How do you get a grip on a surface that mixes greasy rings with charges of both signs? That is the problem posed by this site on a DUF503 domain-containing protein from Actinomycetota. Tryptophan, phenylalanine and proline lie among arginines and glutamates, and any polar group that a binder takes away from water needs a new partner.

Here is the target: MRHRPLRLPGSQGRGRDRDLRRARDPTDVGHLHVALRLPACHSLKEKRALIKPILDGARRRYQVAAAEVGYQDKWQRAELGFAAVAGSARHVTDVLQSVERFVWSFPEVEVLETSSGFVDA

And here is our starting binder, a nanobody: QVQLQESGGGLVQAGGSLRLSCAASGRTSSIYIMGWFRQAPGKEREFVAAVRLRDGRTYNADSVKGRFTISRDNAKNTVSLQMNSLKPEDTAVYYCAAVEKGYDFDEDARYWGQGTQVTVSS

Computed backbone of the complex, before any changes:
Amino acid sequence: MRHRPLRLPGSQGRGRDRDLRRARDPTDVGHLHVALRLPACHSLKEKRALIKPILDGARRRYQVAAAEVGYQDKWQRAELGFAAVAGSARHVTDVLQSVERFVWSFPEVEVLETSSGFVDA
Amino acid sequence: QVQLQESGGGLVQAGGSLRLSCAASGRTSSIYIMGWFRQAPGKEREFVAAVRLRDGRTYNADSVKGRFTISRDNAKNTVSLQMNSLKPEDTAVYYCAAVEKGYDFDEDARYWGQGTQVTVSS
Repeated sequence: MRHRPLRLPGSQGRGRDRDLRRARDPTDVGHLHVALRLPACHSLKEKRALIKPILDGARRRYQVAAAEVGYQDKWQRAELGFAAVAGSARHVTDVLQSVERFVWSFPEVEVLETSSGFVDA
Repeated sequence: QVQLQESGGGLVQAGGSLRLSCAASGRTSSIYIMGWFRQAPGKEREFVAAVRLRDGRTYNADSVKGRFTISRDNAKNTVSLQMNSLKPEDTAVYYCAAVEKGYDFDEDARYWGQGTQVTVSS
């Protein structure tokens, strides 16, 4: 089985037997990085108060690992990292899309860019 | 306390376009996000697109990126969904939804329209 990039729907490979009844790889792991601007943030204490509900919410709702992974010394920037593991690449993709949308929904943040992919074995 | 009314659904040929509108009335000042879900027969309701009313930032499902555009008109308390390059798999009942600040649009949407049918024939 060839690695497939984390491409949302349409990740068709060989179309011969498209029935995927075989057990999926339980080590399918995906990652999502979200770069944020926090335009009204004026302290590290305020930044932590904005980010904590995002990280805690993602963990609880979507069963992902979550952390701030960049710009820890900046008030008005953050990079959040998320990781999901599931029994299929489709499920990993769906979960990370939900997390991305969840982060986007917070009024105090501006999503600058996102990147995602599967973790290579 | 908030009512949502969809319009613009109908029958269209594959490759065609439709524009859905959703007008909000009532106590609309508390609404933070408005958007669209859809549900095809035999399928779960799925997210389509949403807009943050305060700053106009949008989010689209990957299945509709490049084809659908959500927009808002805060003066009229409306959002619109321009649907281009329609495919038969876009056939569904489209629901307008809204959520107040502090609530999750996907799970906590409190206000829903009655839905408008979009049918895309091949």

We number each chain sequentially, without an antibody scheme. Every complex we discuss is a computer model, and every binding outcome a prediction rather than a measurement.

At the outset, the binder's CDR1 and CDR2 loops meet target Trp104, near the end of a helix, and the stretch running through Pro107 to Glu110. CDR3 faces target Arg61 and Arg101. We compare each mutant with the best design so far, which we call the reference.

## Asp55→Asn

We begin in CDR2, where binder Asp55 has no lasting contact with the target, and turn its carboxylate into an amide. The predicted effect of Asp55→Asn on binding is strongly negative. The mutant cannot be placed reliably on the target. Contacts don't explain this, though the charge may help organize the loop.

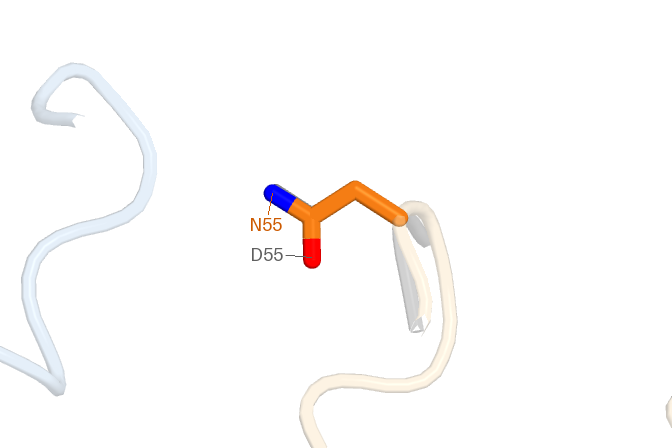
Asp55→Asn is laid onto the reference pose, old side chain gray and new orange, with no target residue (blue in other close-ups) near enough to draw. Throughout, dashed lines are the polar contacts of just the one model drawn; the text counts only contacts that most of the models share.

## Val51→Pro

Binder Val51, also in CDR2, only grazes target Trp104. In simulations of the complex, the Val51→Pro mutant is predicted to bind far less favorably than the reference. No convincing arrangement emerges. Proline restricts the backbone and lacks an amide hydrogen, so it may distort the base of the loop.

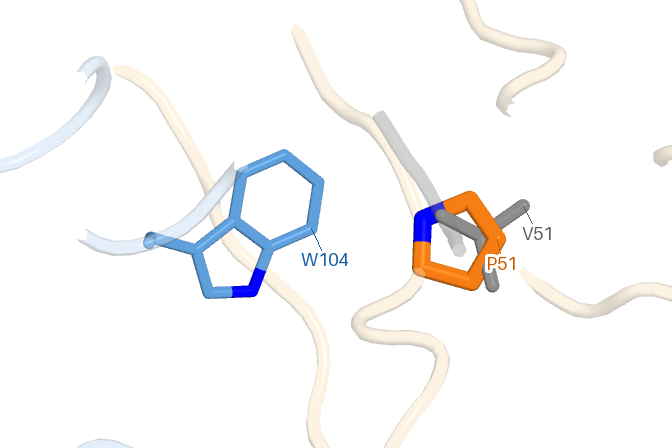
Val51→Pro is laid onto the reference pose beside target Trp104.

## Tyr32→Leu

In CDR1, binder Tyr32 rests against target Pro107. Relative to the reference, Tyr32→Leu seems to favor complex formation in the models, so we carry it forward. Leu32 finds no steady partner, the binder shifts, and its Asp106 stops packing against target Arg101. Those losses don't explain a gain; perhaps the smaller residue lets the binder settle better.

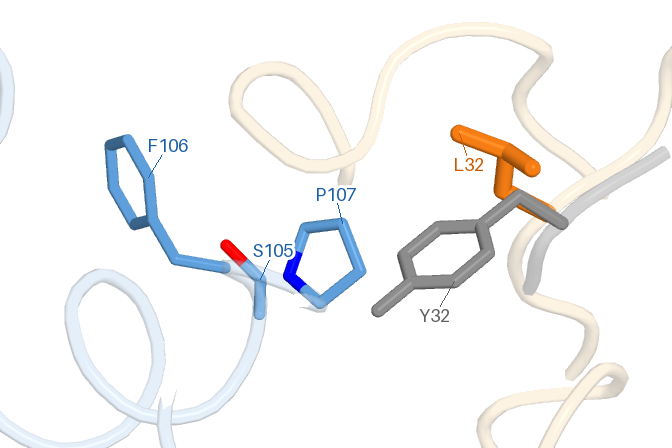
Tyr32→Leu appears with target Ser105, Phe106 and Pro107.

## Ala50→Tyr

Back in CDR2, the methyl group of binder Ala50 lies against target Trp104. Taken alone, the Ala50→Tyr mutant may well bind much less tightly than the reference, the prediction says. It has no dependable binding geometry, probably because a tyrosine ring needs the space that the target's tryptophan occupies.

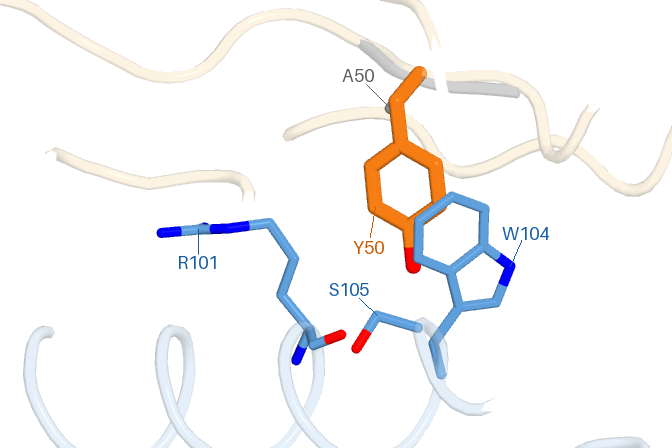
Ala50→Tyr is overlaid on the reference pose with target Arg101, Trp104 and Ser105.

## Lys101→Ser, Asp104→Ile and Asp106→Asn

Now three CDR3 mutations arrive together. Binder Lys101 has no regular partner, while Asp104 and Asp106 form salt bridges with target Arg61 and Arg101, respectively. With the reference as the baseline, the combination raises predicted affinity, and we keep all three.

The binder moves, and its Ile104 nestles against target Arg61 and Phe102. Binder Asn106 brushes target Tyr62 and Arg101, while binder Ser101 stays unengaged. Nonpolar packing may be worth more here than salt bridges, but this mutant cannot apportion the credit.

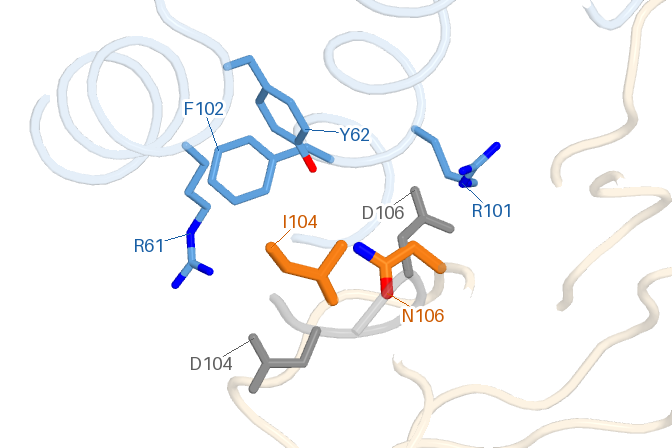
Asp104→Ile and Asp106→Asn appear with target Arg61, Tyr62, Arg101 and Phe102, the old binder laid onto the new pose.

## Thr58→Leu

Binder Thr58, in CDR2, hydrogen-bonds to target Trp104 through its own backbone. The computed effect of Thr58→Leu on binding is sharply negative, and the binder's placement becomes uncertain. Leucine has the same backbone groups, so that bond is no explanation. Threonine's preference for extended strands may matter instead.

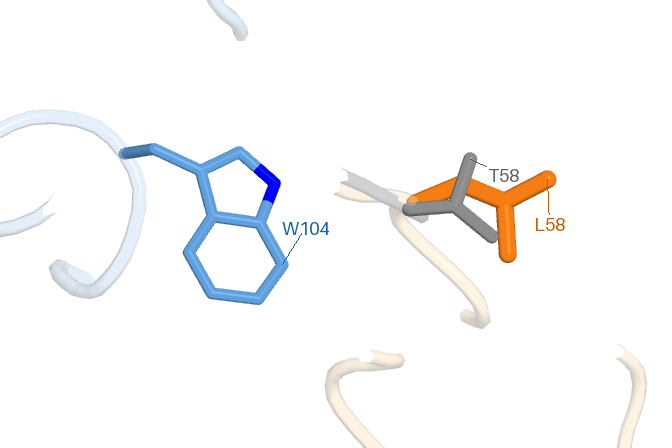
Thr58→Leu is superimposed on the reference pose near target Trp104.

## Phe105→Arg

In CDR3, the backbone of binder Phe105 hydrogen-bonds to target Arg101. From simulations, the Phe105→Arg mutant is expected to bind far less favorably than the reference. We get no trustworthy complex to inspect. A positive charge near the target's arginine could be repelled, or the loop may need the phenyl ring for support.

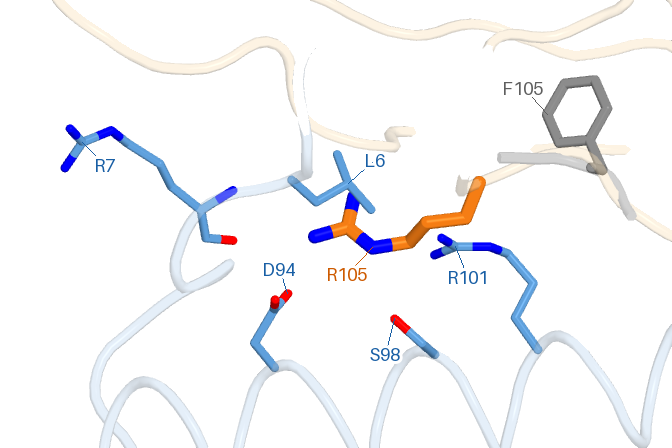
Phe105→Arg is laid onto the reference pose with target Leu6, Arg7, Asp94, Ser98 and Arg101.

## Arg52→Leu

Binder Arg52, in CDR2, hydrogen-bonds to the target backbone at Trp104, Phe106, Pro107 and Val109, and leans on Trp104 and Pro107. Relative to the reference, Arg52→Leu seems to disfavor formation of the modelled complex.

Leu52 still touches target Trp104. As the binder shifts, its Leu32 meets target Pro107, and its Arg57 leaves target Glu110 to bond with the backbone of Pro107 and Val109. Leucine's side chain cannot donate hydrogen bonds, and the substitute arginine apparently compensates only in part.

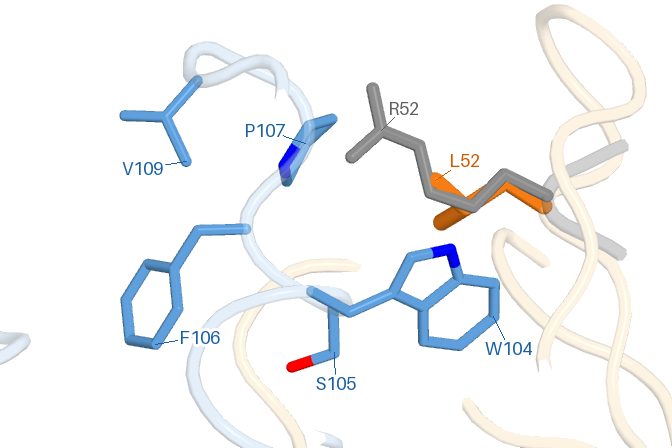
Arg52→Leu appears with target Trp104, Ser105, Phe106, Pro107 and Val109.

## Ile104→Asp

Binder Ile104 sits against target Arg61 and Phe102, and this mutation restores the original CDR3 aspartate. Taken alone, the Ile104→Asp mutant is predicted to bind far less tightly than the reference.

Yet in the shifted complex, Asp104 touches target Phe102 and forms a salt bridge with target Arg61, as does binder Asp108 with that same arginine. Presumably these pairings don't repay the cost of stripping water from the charges. This comparison isolates Ile104 as a contributor in the current reference.

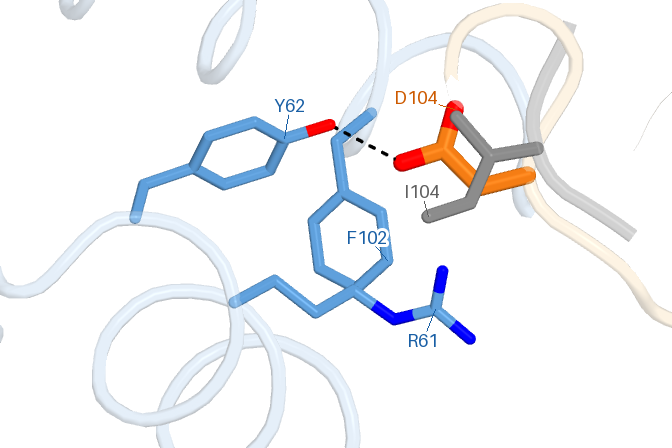
Ile104→Asp appears with target Arg61, Tyr62 and Phe102.

## Arg52→Asn

We return to binder Arg52 and its bonds to the target backbone between Trp104 and Val109. With the reference as the baseline, Arg52→Asn greatly lowers predicted affinity. No clear binding mode survives. Asparagine can donate hydrogen bonds, but it probably lacks both arginine's reach and the nonpolar surface that leucine offers target Trp104.

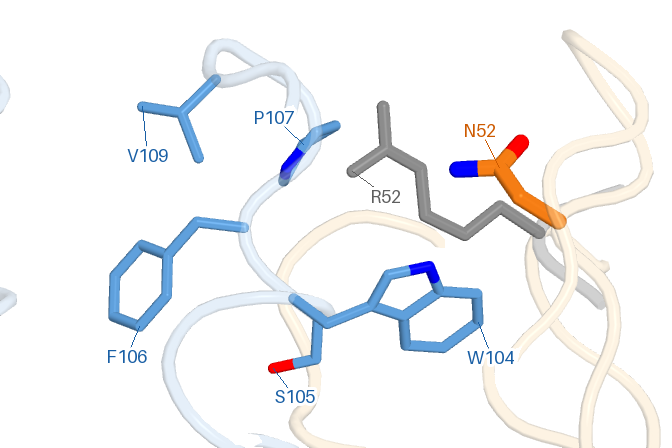
Arg52→Asn is shown with target Trp104, Ser105, Phe106, Pro107 and Val109.

## Arg57→Thr, Tyr59→Phe and Glu107→Trp

In CDR2, binder Arg57 lies against target Glu110 in a salt bridge, close to the like-charged target Arg37. Binder Tyr59 contacts target Glu100, Arg101 and Trp104, hydrogen-bonding to the glutamate. Binder Glu107, in CDR3, currently has no steady contact.

The predicted effect of these mutations on binding is strongly negative, leaving no reliable complex. Losing both the salt bridge and the tyrosine hydroxyl is a plausible cause, as is the added bulk of tryptophan, but we cannot single one out.

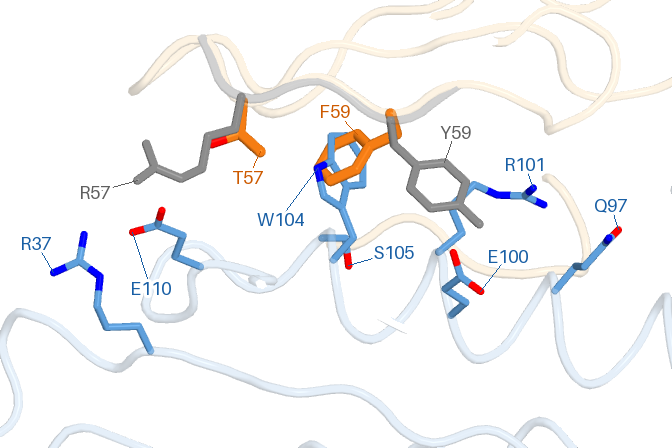
Tyr59→Phe and Arg57→Thr are overlaid on the reference pose, with target residues including Arg37, Glu100, Arg101, Trp104 and Glu110.

## Arg57→Lys

Here binder Arg57, paired with target Glu110 and near target Arg37, changes on its own. In simulations, the Arg57→Lys mutant is predicted to bind less favorably than the reference. Lysine keeps the salt bridge but not the packing, and the binder moves so that its Arg52 lets go of target Pro107. Charge alone apparently doesn't reproduce arginine's fit.

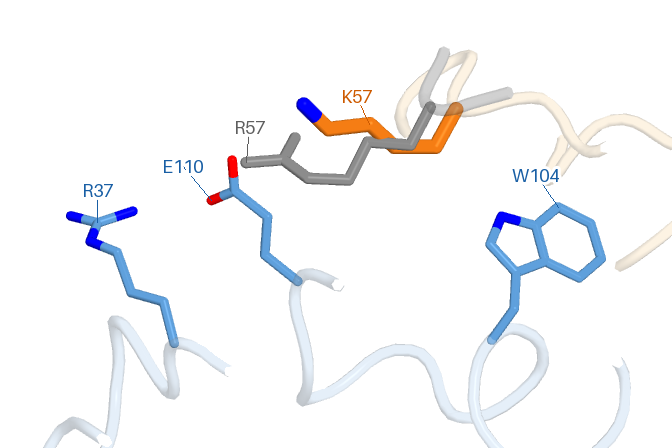
Arg57→Lys appears with target Arg37, Trp104 and Glu110.

## Arg57→Asn

The same binder arginine, still paired with target Glu110, now becomes a short, neutral amide. Relative to the reference, Arg57→Asn seems to favor complex formation in the models, and it becomes our new reference.

Asn57 hydrogen-bonds to target Trp104, and the interface rearranges. Binder Leu32 and Ile33 now lie against target Pro107 in place of binder Arg52. Binder Thr58 loses its bond to target Trp104, binder Ile104 leaves target Arg61, and binder Asp55 approaches the like-charged target Glu110. The new bond, perhaps with less repulsion from target Arg37, may outweigh these costs.

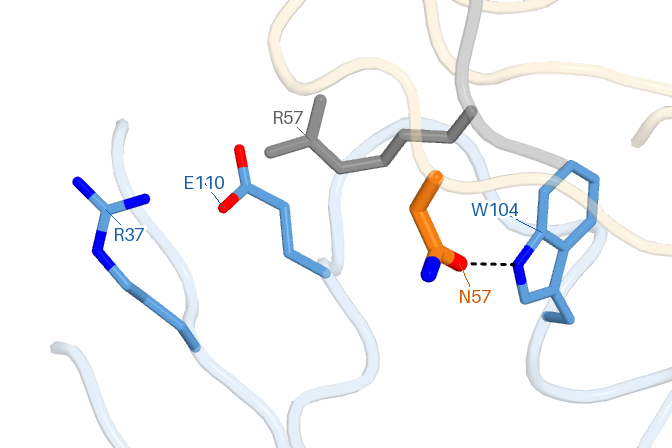
Arg57→Asn is shown with target Arg37, Trp104 and Glu110.

## Asn57→Ile

Binder Asn57, with its hydrogen bond to target Trp104, next turns nonpolar. Taken alone, the Asn57→Ile mutant may well bind much less tightly than the reference, according to the prediction.

Ile57 merely skims the tryptophan. The repositioned binder recovers its Thr58 bond and sets its Ile104 against target Arg61 and Phe102, but its Leu32 and Ile33 leave target Pro107. Isoleucine is neutral too, so asparagine's advantage probably involves its hydrogen bond.

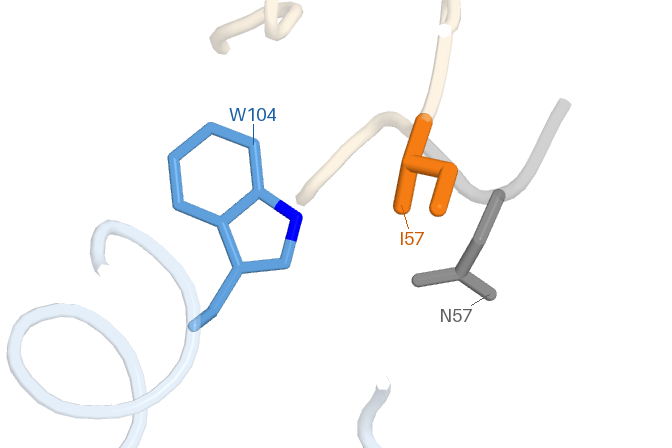
Asn57→Ile appears beside target Trp104.

## Arg54→Tyr

Binder Arg54, in CDR2, rests on target Pro39 and forms a salt bridge with target Glu110. With the reference as the baseline, Arg54→Tyr steeply lowers computed affinity. Tyr54 makes no lasting contact, and as the binder shifts, its Ile33 and Val99 come off target Pro107. With binder Arg57 gone, Arg54 is likely an important partner for that glutamate.

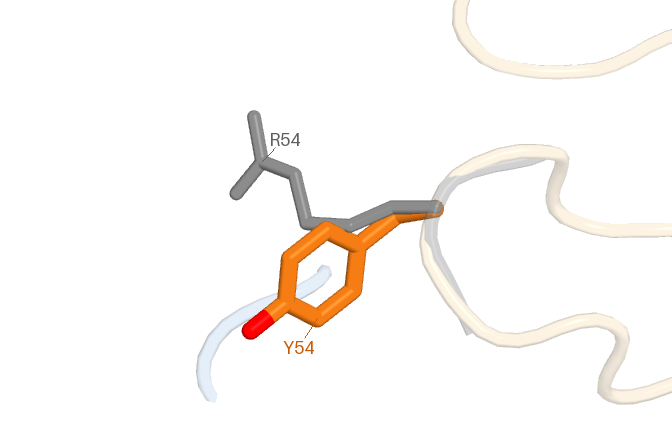
Arg54→Tyr is shown with the old binder laid onto the new pose and no target residue near enough to draw.

## Tyr103→Gly

In CDR3, binder Tyr103 makes only glancing contact with target Ser105, Pro107 and Glu108. The predicted effect of Tyr103→Gly on binding is positive, and we keep it.

Gly103 touches the same residues just as lightly. The backbone of binder Phe105 gains a hydrogen bond to target Ser105, while binder Ser101 stops packing against target Glu108. Glycine's flexibility may let the neighboring backbone fit more closely.

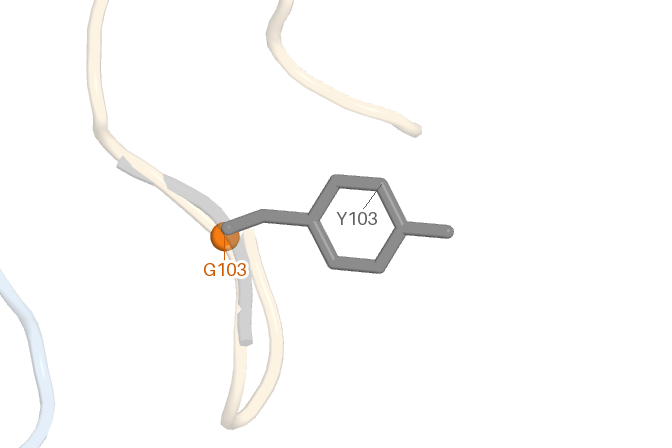
Tyr103→Gly is shown with no target residue close enough to draw.

## What this target asks of a binder

Our best design overall carries Tyr32→Leu, Arg57→Asn, Lys101→Ser, Tyr103→Gly, Asp104→Ile and Asp106→Asn. It is predicted to bind far better than the starting nanobody, and its interface is modelled with confidence.

Here is its sequence: QVQLQESGGGLVQAGGSLRLSCAASGRTSSILIMGWFRQAPGKEREFVAAVRLRDGNTYNADSVKGRFTISRDNAKNTVSLQMNSLKPEDTAVYYCAAVESGGIFNEDARYWGQGTQVTVSS

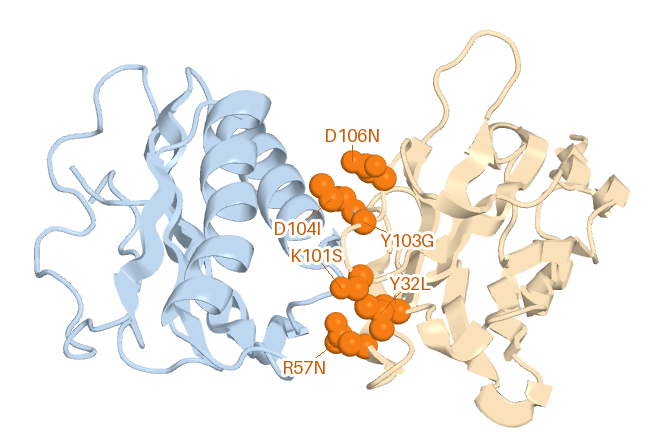
The whole final complex shows the target in pale blue and the binder in pale orange, with side chains that differ from the start as orange spheres.

The predictions favor a binder built around target Trp104. That means a small residue at binder position 50, nonpolar packing from Ile33, a hydrogen-bonding amide at 57, and an arginine at 52 to reach the target backbone. On the flanks, they favor binder Arg54 paired with target Glu110. Binder Tyr59 bonds to target Glu100, though we never see it changed alone.

In CDR3, they favor glycine at binder position 103 and a hydrophobic side chain at 104, which ends up against target Ser105 and Phe106. They also prefer phenylalanine to arginine at binder position 105. Target Pro107 is covered by the binder's aliphatic Leu32, Ile33 and Val99.

They argue against bulk at binder position 50, proline at 51, shorter replacements at 52 and an acid at 104, even one that makes a salt bridge. They also advise care with binder Asp55 and Thr58, whose side chains seem to matter without gripping the target.